Student: How can a minibinder grip a surface made mostly of glutamates and lysines, with little exposed hydrocarbon? The target is a RidA family protein from Eubacteriales.

Target sequence: MAIRRFESNGRYSKVVEHNGILYISGQVCKDPSGDIKAQTAQTLERIEEALLKYGSDKEHMLSATVYIKDMALFKEMNSVYDAWVVKDNEPARACVEAKLASPSILVEISCIAAVK

Starting binder: GIIRISREEAAELRREFFDLVEEIEKEQGEKEPSGVEMLRMSESEFIESIKNFGLKDRLLRAWRVLRAYKDNNVVYDDQ

This is the structural model for those sequences.
Amino acid sequence: MAIRRFESNGRYSKVVEHNGILYISGQVCKDPSGDIKAQTAQTLERIEEALLKYGSDKEHMLSATVYIKDMALFKEMNSVYDAWVVKDNEPARACVEAKLASPSILVEISCIAAVK
Amino acid sequence: GIIRISREEAAELRREFFDLVEEIEKEQGEKEPSGVEMLRMSESEFIESIKNFGLKDRLLRAWRVLRAYKDNNVVYDDQ
Repeated sequence: MAIRRFESNGRYSKVVEHNGILYISGQVCKDPSGDIKAQTAQTLERIEEALLKYGSDKEHMLSATVYIKDMALFKEMNSVYDAWVVKDNEPARACVEAKLASPSILVEISCIAAVK
Repeated sequence: GIIRISREEAAELRREFFDLVEEIEKEQGEKEPSGVEMLRMSESEFIESIKNFGLKDRLLRAWRVLRAYKDNNVVYDDQ
């Protein structure tokens, strides 16, 4: 099946679809002045927008990779993530510490999902 | 309710909804609801929220398709 690429900018595509699978580029919050809880909520909202826009949803996530600036923020990030994810449809997940593109960005999440 | 639509048209409307919402956010700032927040509204709340926007009929049609999509109420009429 053909590869479909959406919202390309010369460096990457925001979303790539192939064989019924979506690959969603890492998302960050719109407002990096907020704390880890605010940034996590905005990041997950942008993930959900991409899922819905391209024919998936939170129930069809396959994998989530969470990049967090500091593991000291892990519990607070999870308090938002755990409330957002669909019980019994949780994706595979990794959460790793990483230096992100800007010092004010505390979390970035990439996602792989099935088209529903 | 149930919406009968082709897969291609449904995909176009989902993309269009979020593209239009993004343009609204650019013009009016972050105080406007996000697309996800708009999808949590009732239909009457959504109609009120967009009453002053251009292309409101198109936005409402796209919103209705997305609401049906989220509620598993879309029936595709193509193969």

Tutor: Charged groups are well hydrated, so pairing them has a cost, but their carbon stems offer nonpolar surface. Here the binder's first two helices meet the target helix bearing E45, E48, E49, L52, K53 and Y54. Binder Y69 and N72 reach the target's loops, at G55, S56 and K116. All structures and outcomes here are computed, not measured.

Student: Is R14F/E25D/L66I/Y69M predicted to bind better, worse or the same as the starting sequence?

Tutor: Far worse. Binder Y69 lay against target L52, G55 and K116 and hydrogen-bonded to the G55 and S56 backbone, whereas methionine makes no lasting contact. F14 cannot keep arginine's hydrogen bond to the target's L52 backbone, and the shorter D25 loses the salt bridge to target K30. Any of these could contribute.

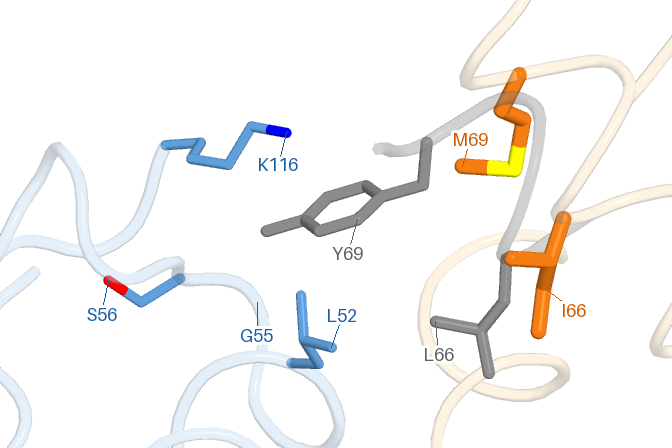
Y69M and L66I near target L52, G55, S56 and K116, with old side chains gray, new ones orange and target residues blue. Throughout, dashed lines are the polar contacts of just the one model drawn; the discussion ignores those that don't recur across predictions.

Student: Would ordering V21A/E32V give me a better binder?

Tutor: No, a roughly equivalent one is predicted. Neither position engages the target before or after, and the starting sequence remains the parent.

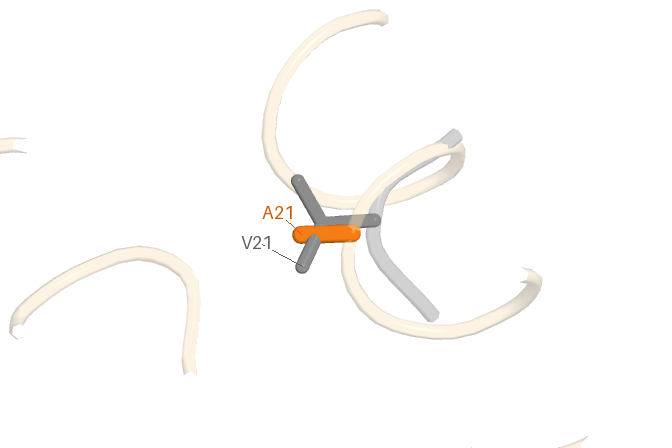
V21A, with no target residue close enough to draw.

Student: How does R15I/E22K/V65A/Y69F affect recognition of the target?

Tutor: Predicted recognition improves, and this becomes the parent sequence. Binder I15 covers target K53 and Y54 as arginine did, without placing a positive charge beside lysine. F69 gives up the hydroxyl's hydrogen bonds but rests against target G55, S56 and K116, keeping its backbone bond to K116. K22 grazes target E7, A65 stays off the interface, and the E25 salt bridge disappears. No single mutation can take the credit.

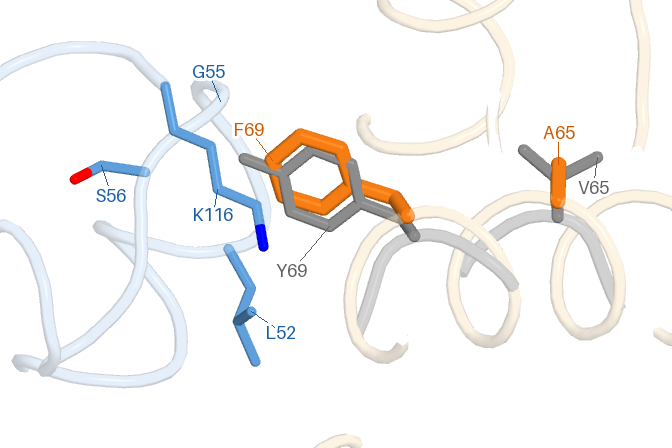
Y69F and V65A near target L52, G55, S56 and K116.

Student: Is I24M/L55G better, worse or the same as this parent sequence?

Tutor: Far worse, by prediction. Neither binder position contacts the target, yet F69 loses its hold on target G55 and S56 and its backbone bond to K116. The effect looks indirect: glycine may loosen the binder's loop, or methionine may disturb its fold.

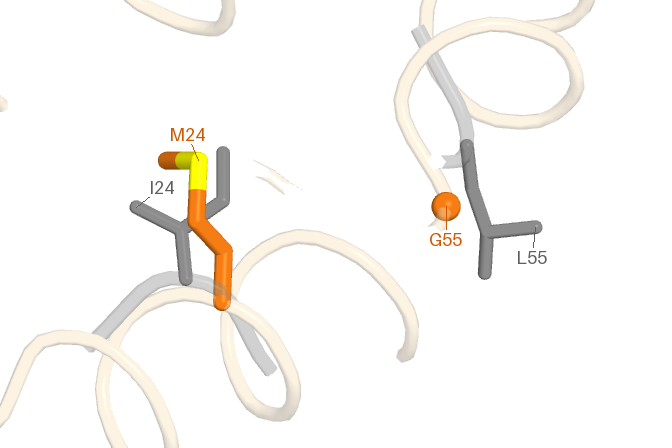
I24M and L55G, with no target residue close enough to draw.

Student: Would R14N/F69V be a better binder to order?

Tutor: No, it is predicted to be much worse. Binder N14 stays against target K53 and hydrogen-bonds to the L52 backbone. V69, however, only brushes target K116, and the N72 bond to that lysine goes too. Valine probably lacks the ring's reach.

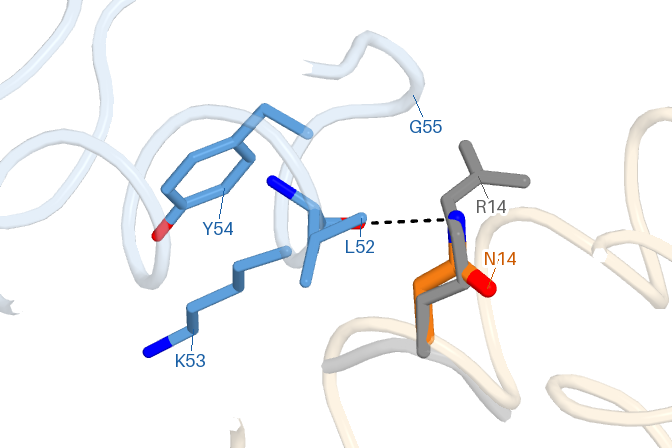
R14N beside target L52, K53, Y54 and G55.

Student: What does S34N/V36A/F69Q/N72D do to recognition?

Tutor: It suffers greatly in the prediction. Binder N34 preserves serine's hydrogen bond to target E45. But V36 spanned target E45, E48 and E49, and the smaller alanine reaches only E48. Q69 and D72 both let go of the target, even though aspartate might seem suited to K116.

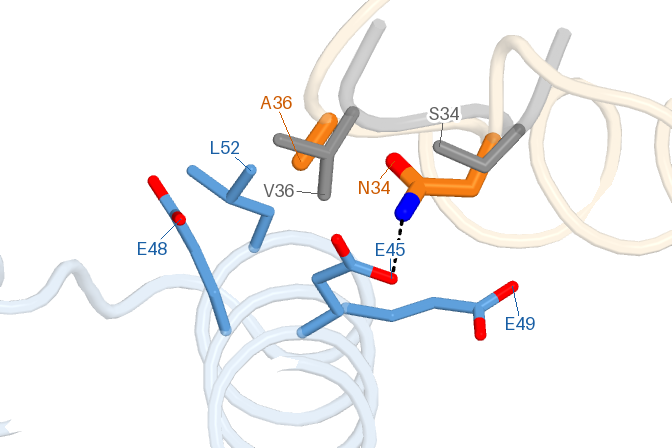
V36A and S34N beside target E45, E48, E49 and L52.

Student: Is I15L/E30I/F69Y/N72H better, worse or the same?

Tutor: It is expected to bind far worse. Binder Y69 regains hydrogen bonds to the target's G55 and S56 backbone, and H72 bonds to target E59 and K116. Meanwhile L15 loses target Y54, and replacing binder E30 removes a salt bridge to target K30. Added hydrogen bonds evidently do not guarantee improvement.

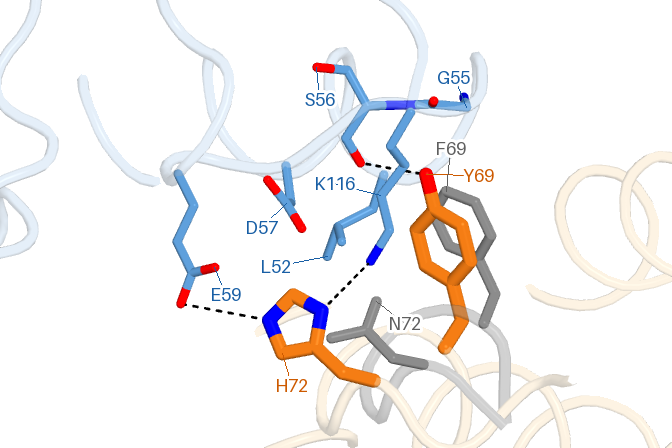
F69Y and N72H near target L52, G55, S56, D57, E59 and K116.

Student: Would ordering D19Q/E37R/L39E/F69H get me a better binder?

Tutor: No, a far worse one is predicted, with no reliable placement on the target. The variant removes the charge that paired binder D19 with target K53, puts a charge at position 39 near target L52, and makes the ring at 69 smaller and polar. These could outweigh any relief from replacing binder E37 beside target E45.

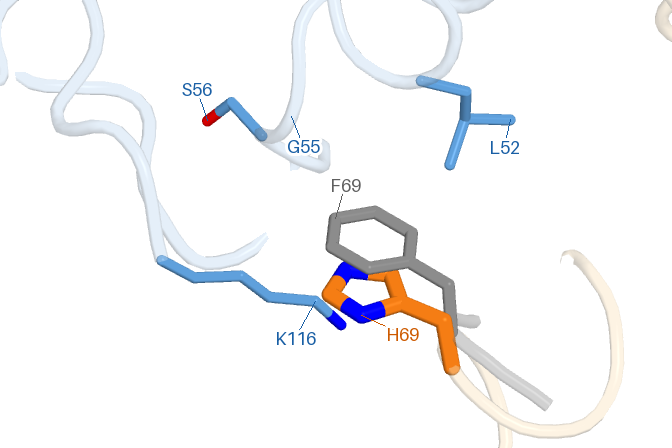
F69H laid onto the parent's pose, near target L52, G55, S56 and K116.

Student: How is recognition affected by L39Q/F69Y?

Tutor: Predicted recognition suffers, though less severely. Binder Q39 leans on target L52, which leucine only grazed, and Y69 again bonds to the G55 and S56 backbone. Binder R14 leaves target G55, while E25 and R40 gain salt bridges. The contacts do not readily explain the decline.

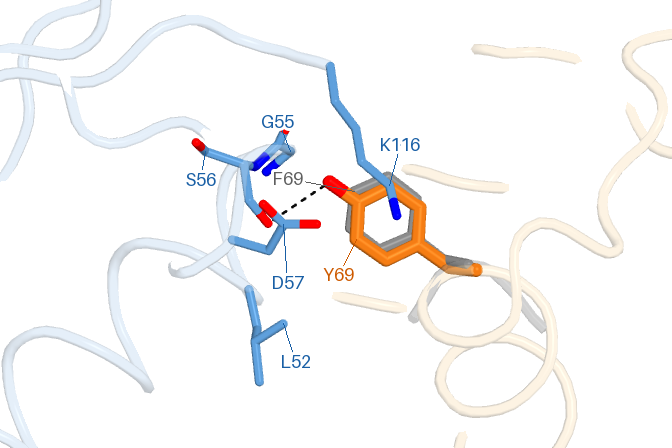
F69Y near target L52, G55, S56, D57 and K116.

Student: Is F18I/E37R better, worse or the same?

Tutor: The prediction is far worse. Binder R37 turns a like-charge encounter with target E45 into a salt bridge, and K22 pairs with target E49, though it also nears target K14. But F18 covered target E49, L52 and K53, and isoleucine misses L52. Losing that broad nonpolar cover may cost more than exposed charge pairs repay.

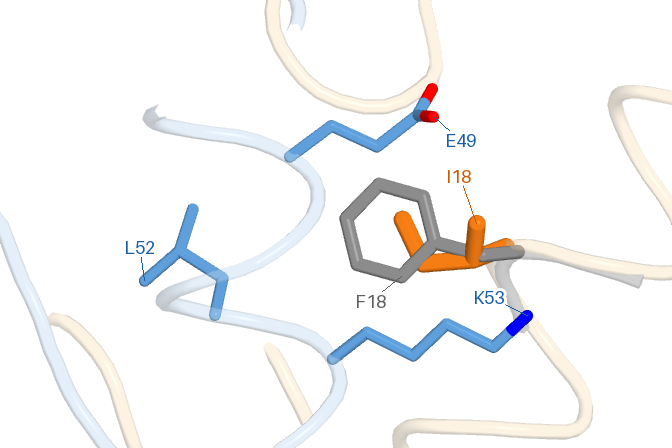
F18I beside target E49, L52 and K53.

Student: Would K22R/F69L be a better binder to order?

Tutor: No, a much worse one is expected. Binder R22 loses lysine's faint contact with target E7. L69 makes none of the ring's contacts, and N72 releases target K116. Being hydrophobic seems insufficient at 69, perhaps because a flat face fits better against the backbone at glycine.

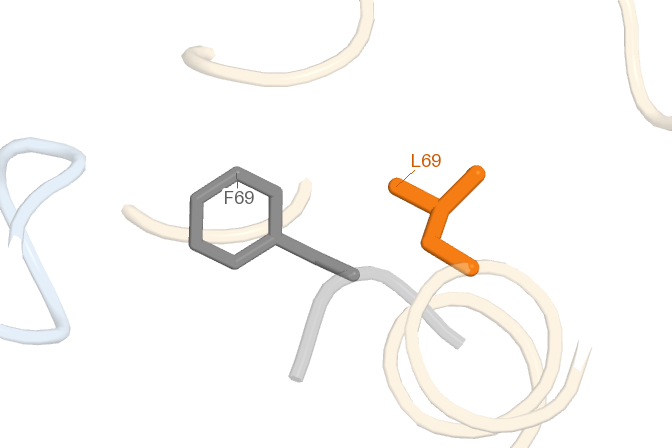
F69L with the old binder laid onto the new pose, and no target residue close enough to draw.

Student: What happens to recognition with R14Y/N72Q?

Tutor: Modelled recognition drops sharply, and the binder shifts position. Y14 lies against target L52 and K53, where arginine met K53 and G55. Q72 loses asparagine's bond to target K116, and the unchanged F69 loses its contacts with G55 and S56 and its backbone bond. Either the new ring or the longer amide might displace it.

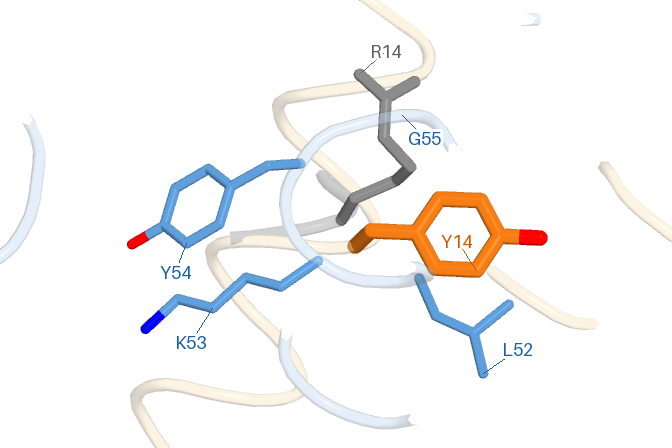
R14Y beside target L52, K53, Y54 and G55.

Student: Is F18I/V36A/F69R/N72L better, worse or the same?

Tutor: Far worse in the prediction, with no dependable bound structure. Binder positions 18 and 36 both shrink where they covered the target helix. R69 would bring positive charge near target K116, and leucine at 72 has no side-chain group to hydrogen-bond with it.

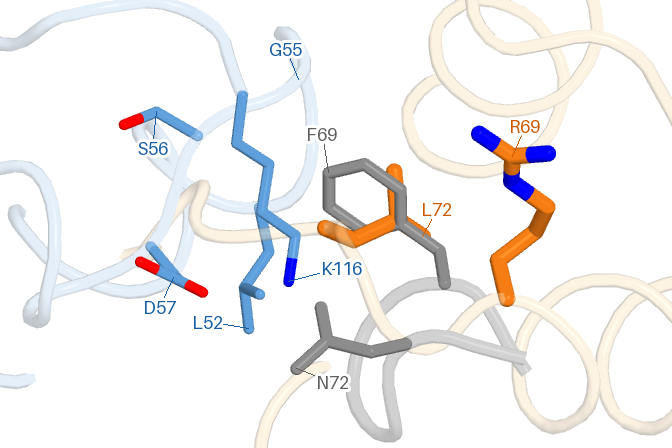
F69R and N72L laid onto the parent's pose, near target L52, G55, S56, D57 and K116.

Student: Would ordering R14Y/F69W/K70R/N72Q improve on what I have?

Tutor: No, predicted binding is far worse, and the arrangement is too uncertain to assign contacts. Binder K70 only skimmed target K116, and tryptophan might crowd the space F69 filled. But R14Y/N72Q already fared badly, so this says little about tryptophan itself.

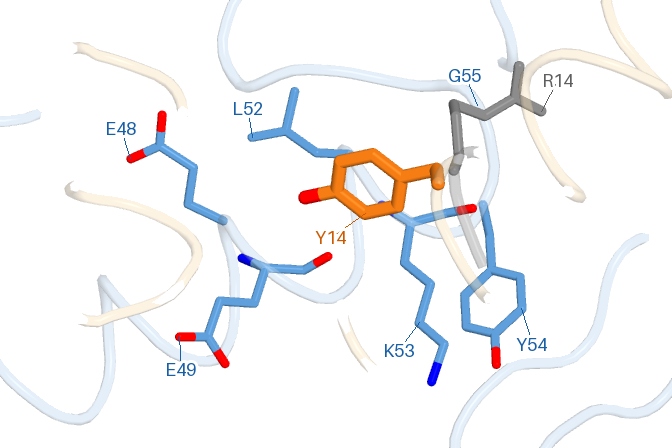
R14Y laid onto the parent's pose, near target E48, E49, L52, K53, Y54 and G55.

Student: How does I15K/D19N/K22Q/K70Q change recognition?

Tutor: It is predicted to suffer badly, and no convincing complex emerges. Binder K15 would put positive charge beside target K53 just as N19 removes that lysine's acidic partner. This seems a likelier cause than the mutations at 22 and 70, where contacts were faint.

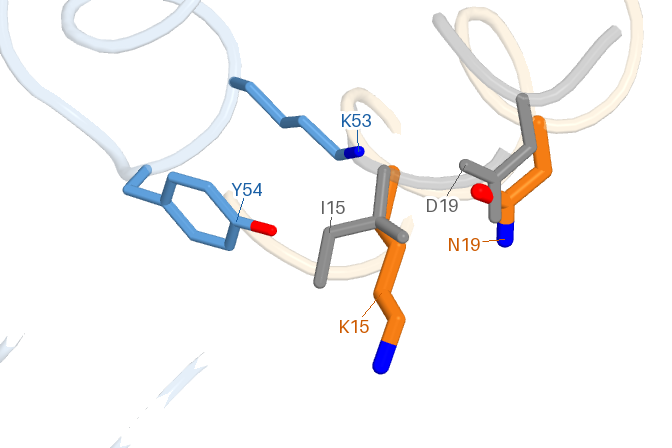
I15K and D19N laid onto the parent's pose, beside target K53 and Y54.

Student: Is I15P/F69Y better, worse or the same?

Tutor: Far worse, as computed. Binder Y69 makes its hydrogen bonds to the target's G55 and S56 backbone, but P15 keeps only target K53 and loses Y54. Proline also lacks the backbone NH that a helix uses, so it may distort the first helix.

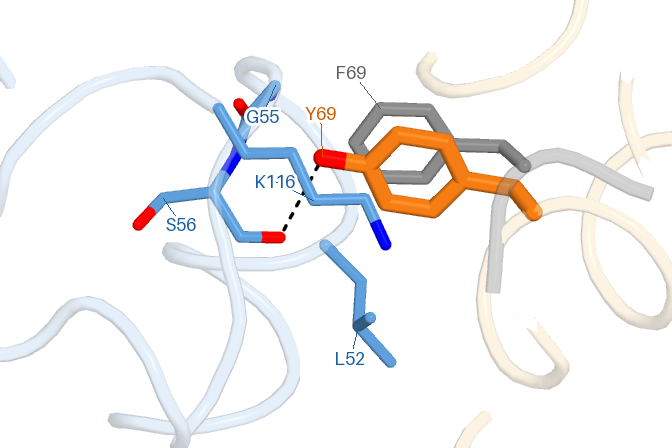
F69Y near target L52, G55, S56 and K116.

Student: Would E32V/L66A be a better binder to order?

Tutor: Yes, it is predicted to be better and becomes the parent sequence. Neither new side chain engages the target, and binder L66 only grazed target L52. F69 now reaches L52, while R14 leaves target K53 and G55. Alanine may make room for the ring. E32V changed little alongside V21A, which hints at L66A without isolating it.

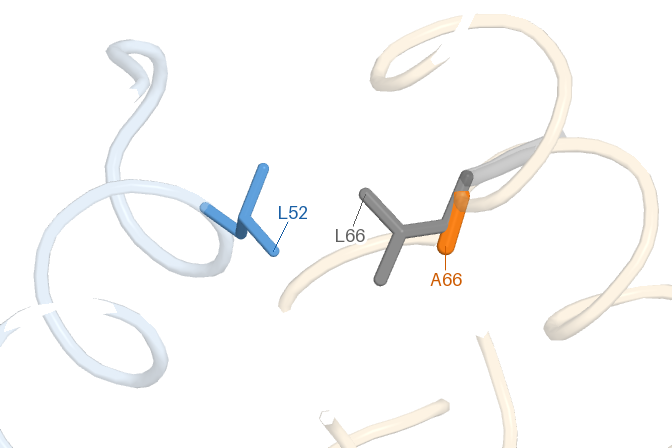
L66A near target L52.

Student: Which design is best overall, and what does this target want?

Tutor: The one carrying R15I/E22K/E32V/V65A/L66A/Y69F, predicted to bind better than the start through a confidently modelled interface.

Final binder: GIIRISREEAAELRIEFFDLVKEIEKEQGEKVPSGVEMLRMSESEFIESIKNFGLKDRLLRAWRAARAFKDNNVVYDDQ

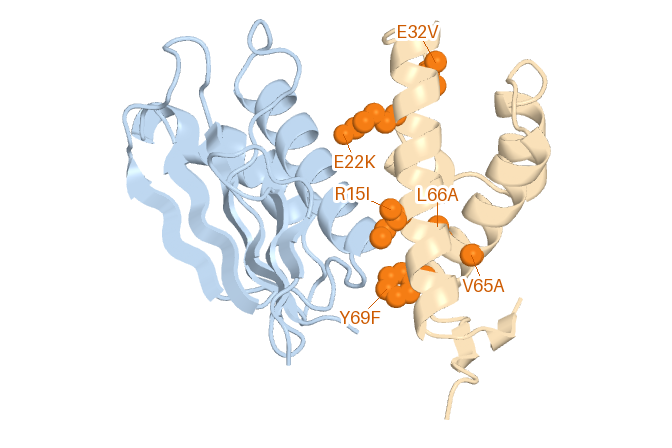
The final complex, with the target pale blue, the binder pale orange and side chains that differ from the start as orange spheres.

Tutor: The predictions favor nonpolar cover over the target helix: binder F18 across E49, L52 and K53, I15 against K53 and Y54, and V36 over the glutamate stems. At 69 they favor phenylalanine, lying against target L52, G55, S56 and K116, with a small residue nearby at 66. Tyrosine also fills that site, but its hydrogen bonds bring no demonstrated advantage.

Around these, the favored design has an acid at 19 for target K53, a short amide at 72 for K116, and arginine at 14 bonding to the L52 backbone. Binder S34 hydrogen-bonds to target E45, while E25 and R40 pair with target K30 and E48.

The predictions argue against shrinking 18 or 36, nonaromatic residues at 69, lysine or proline at 15, glycine at binder position 55, and trading nonpolar cover for salt bridges. Since the mutations come in groups, these preferences remain inferences.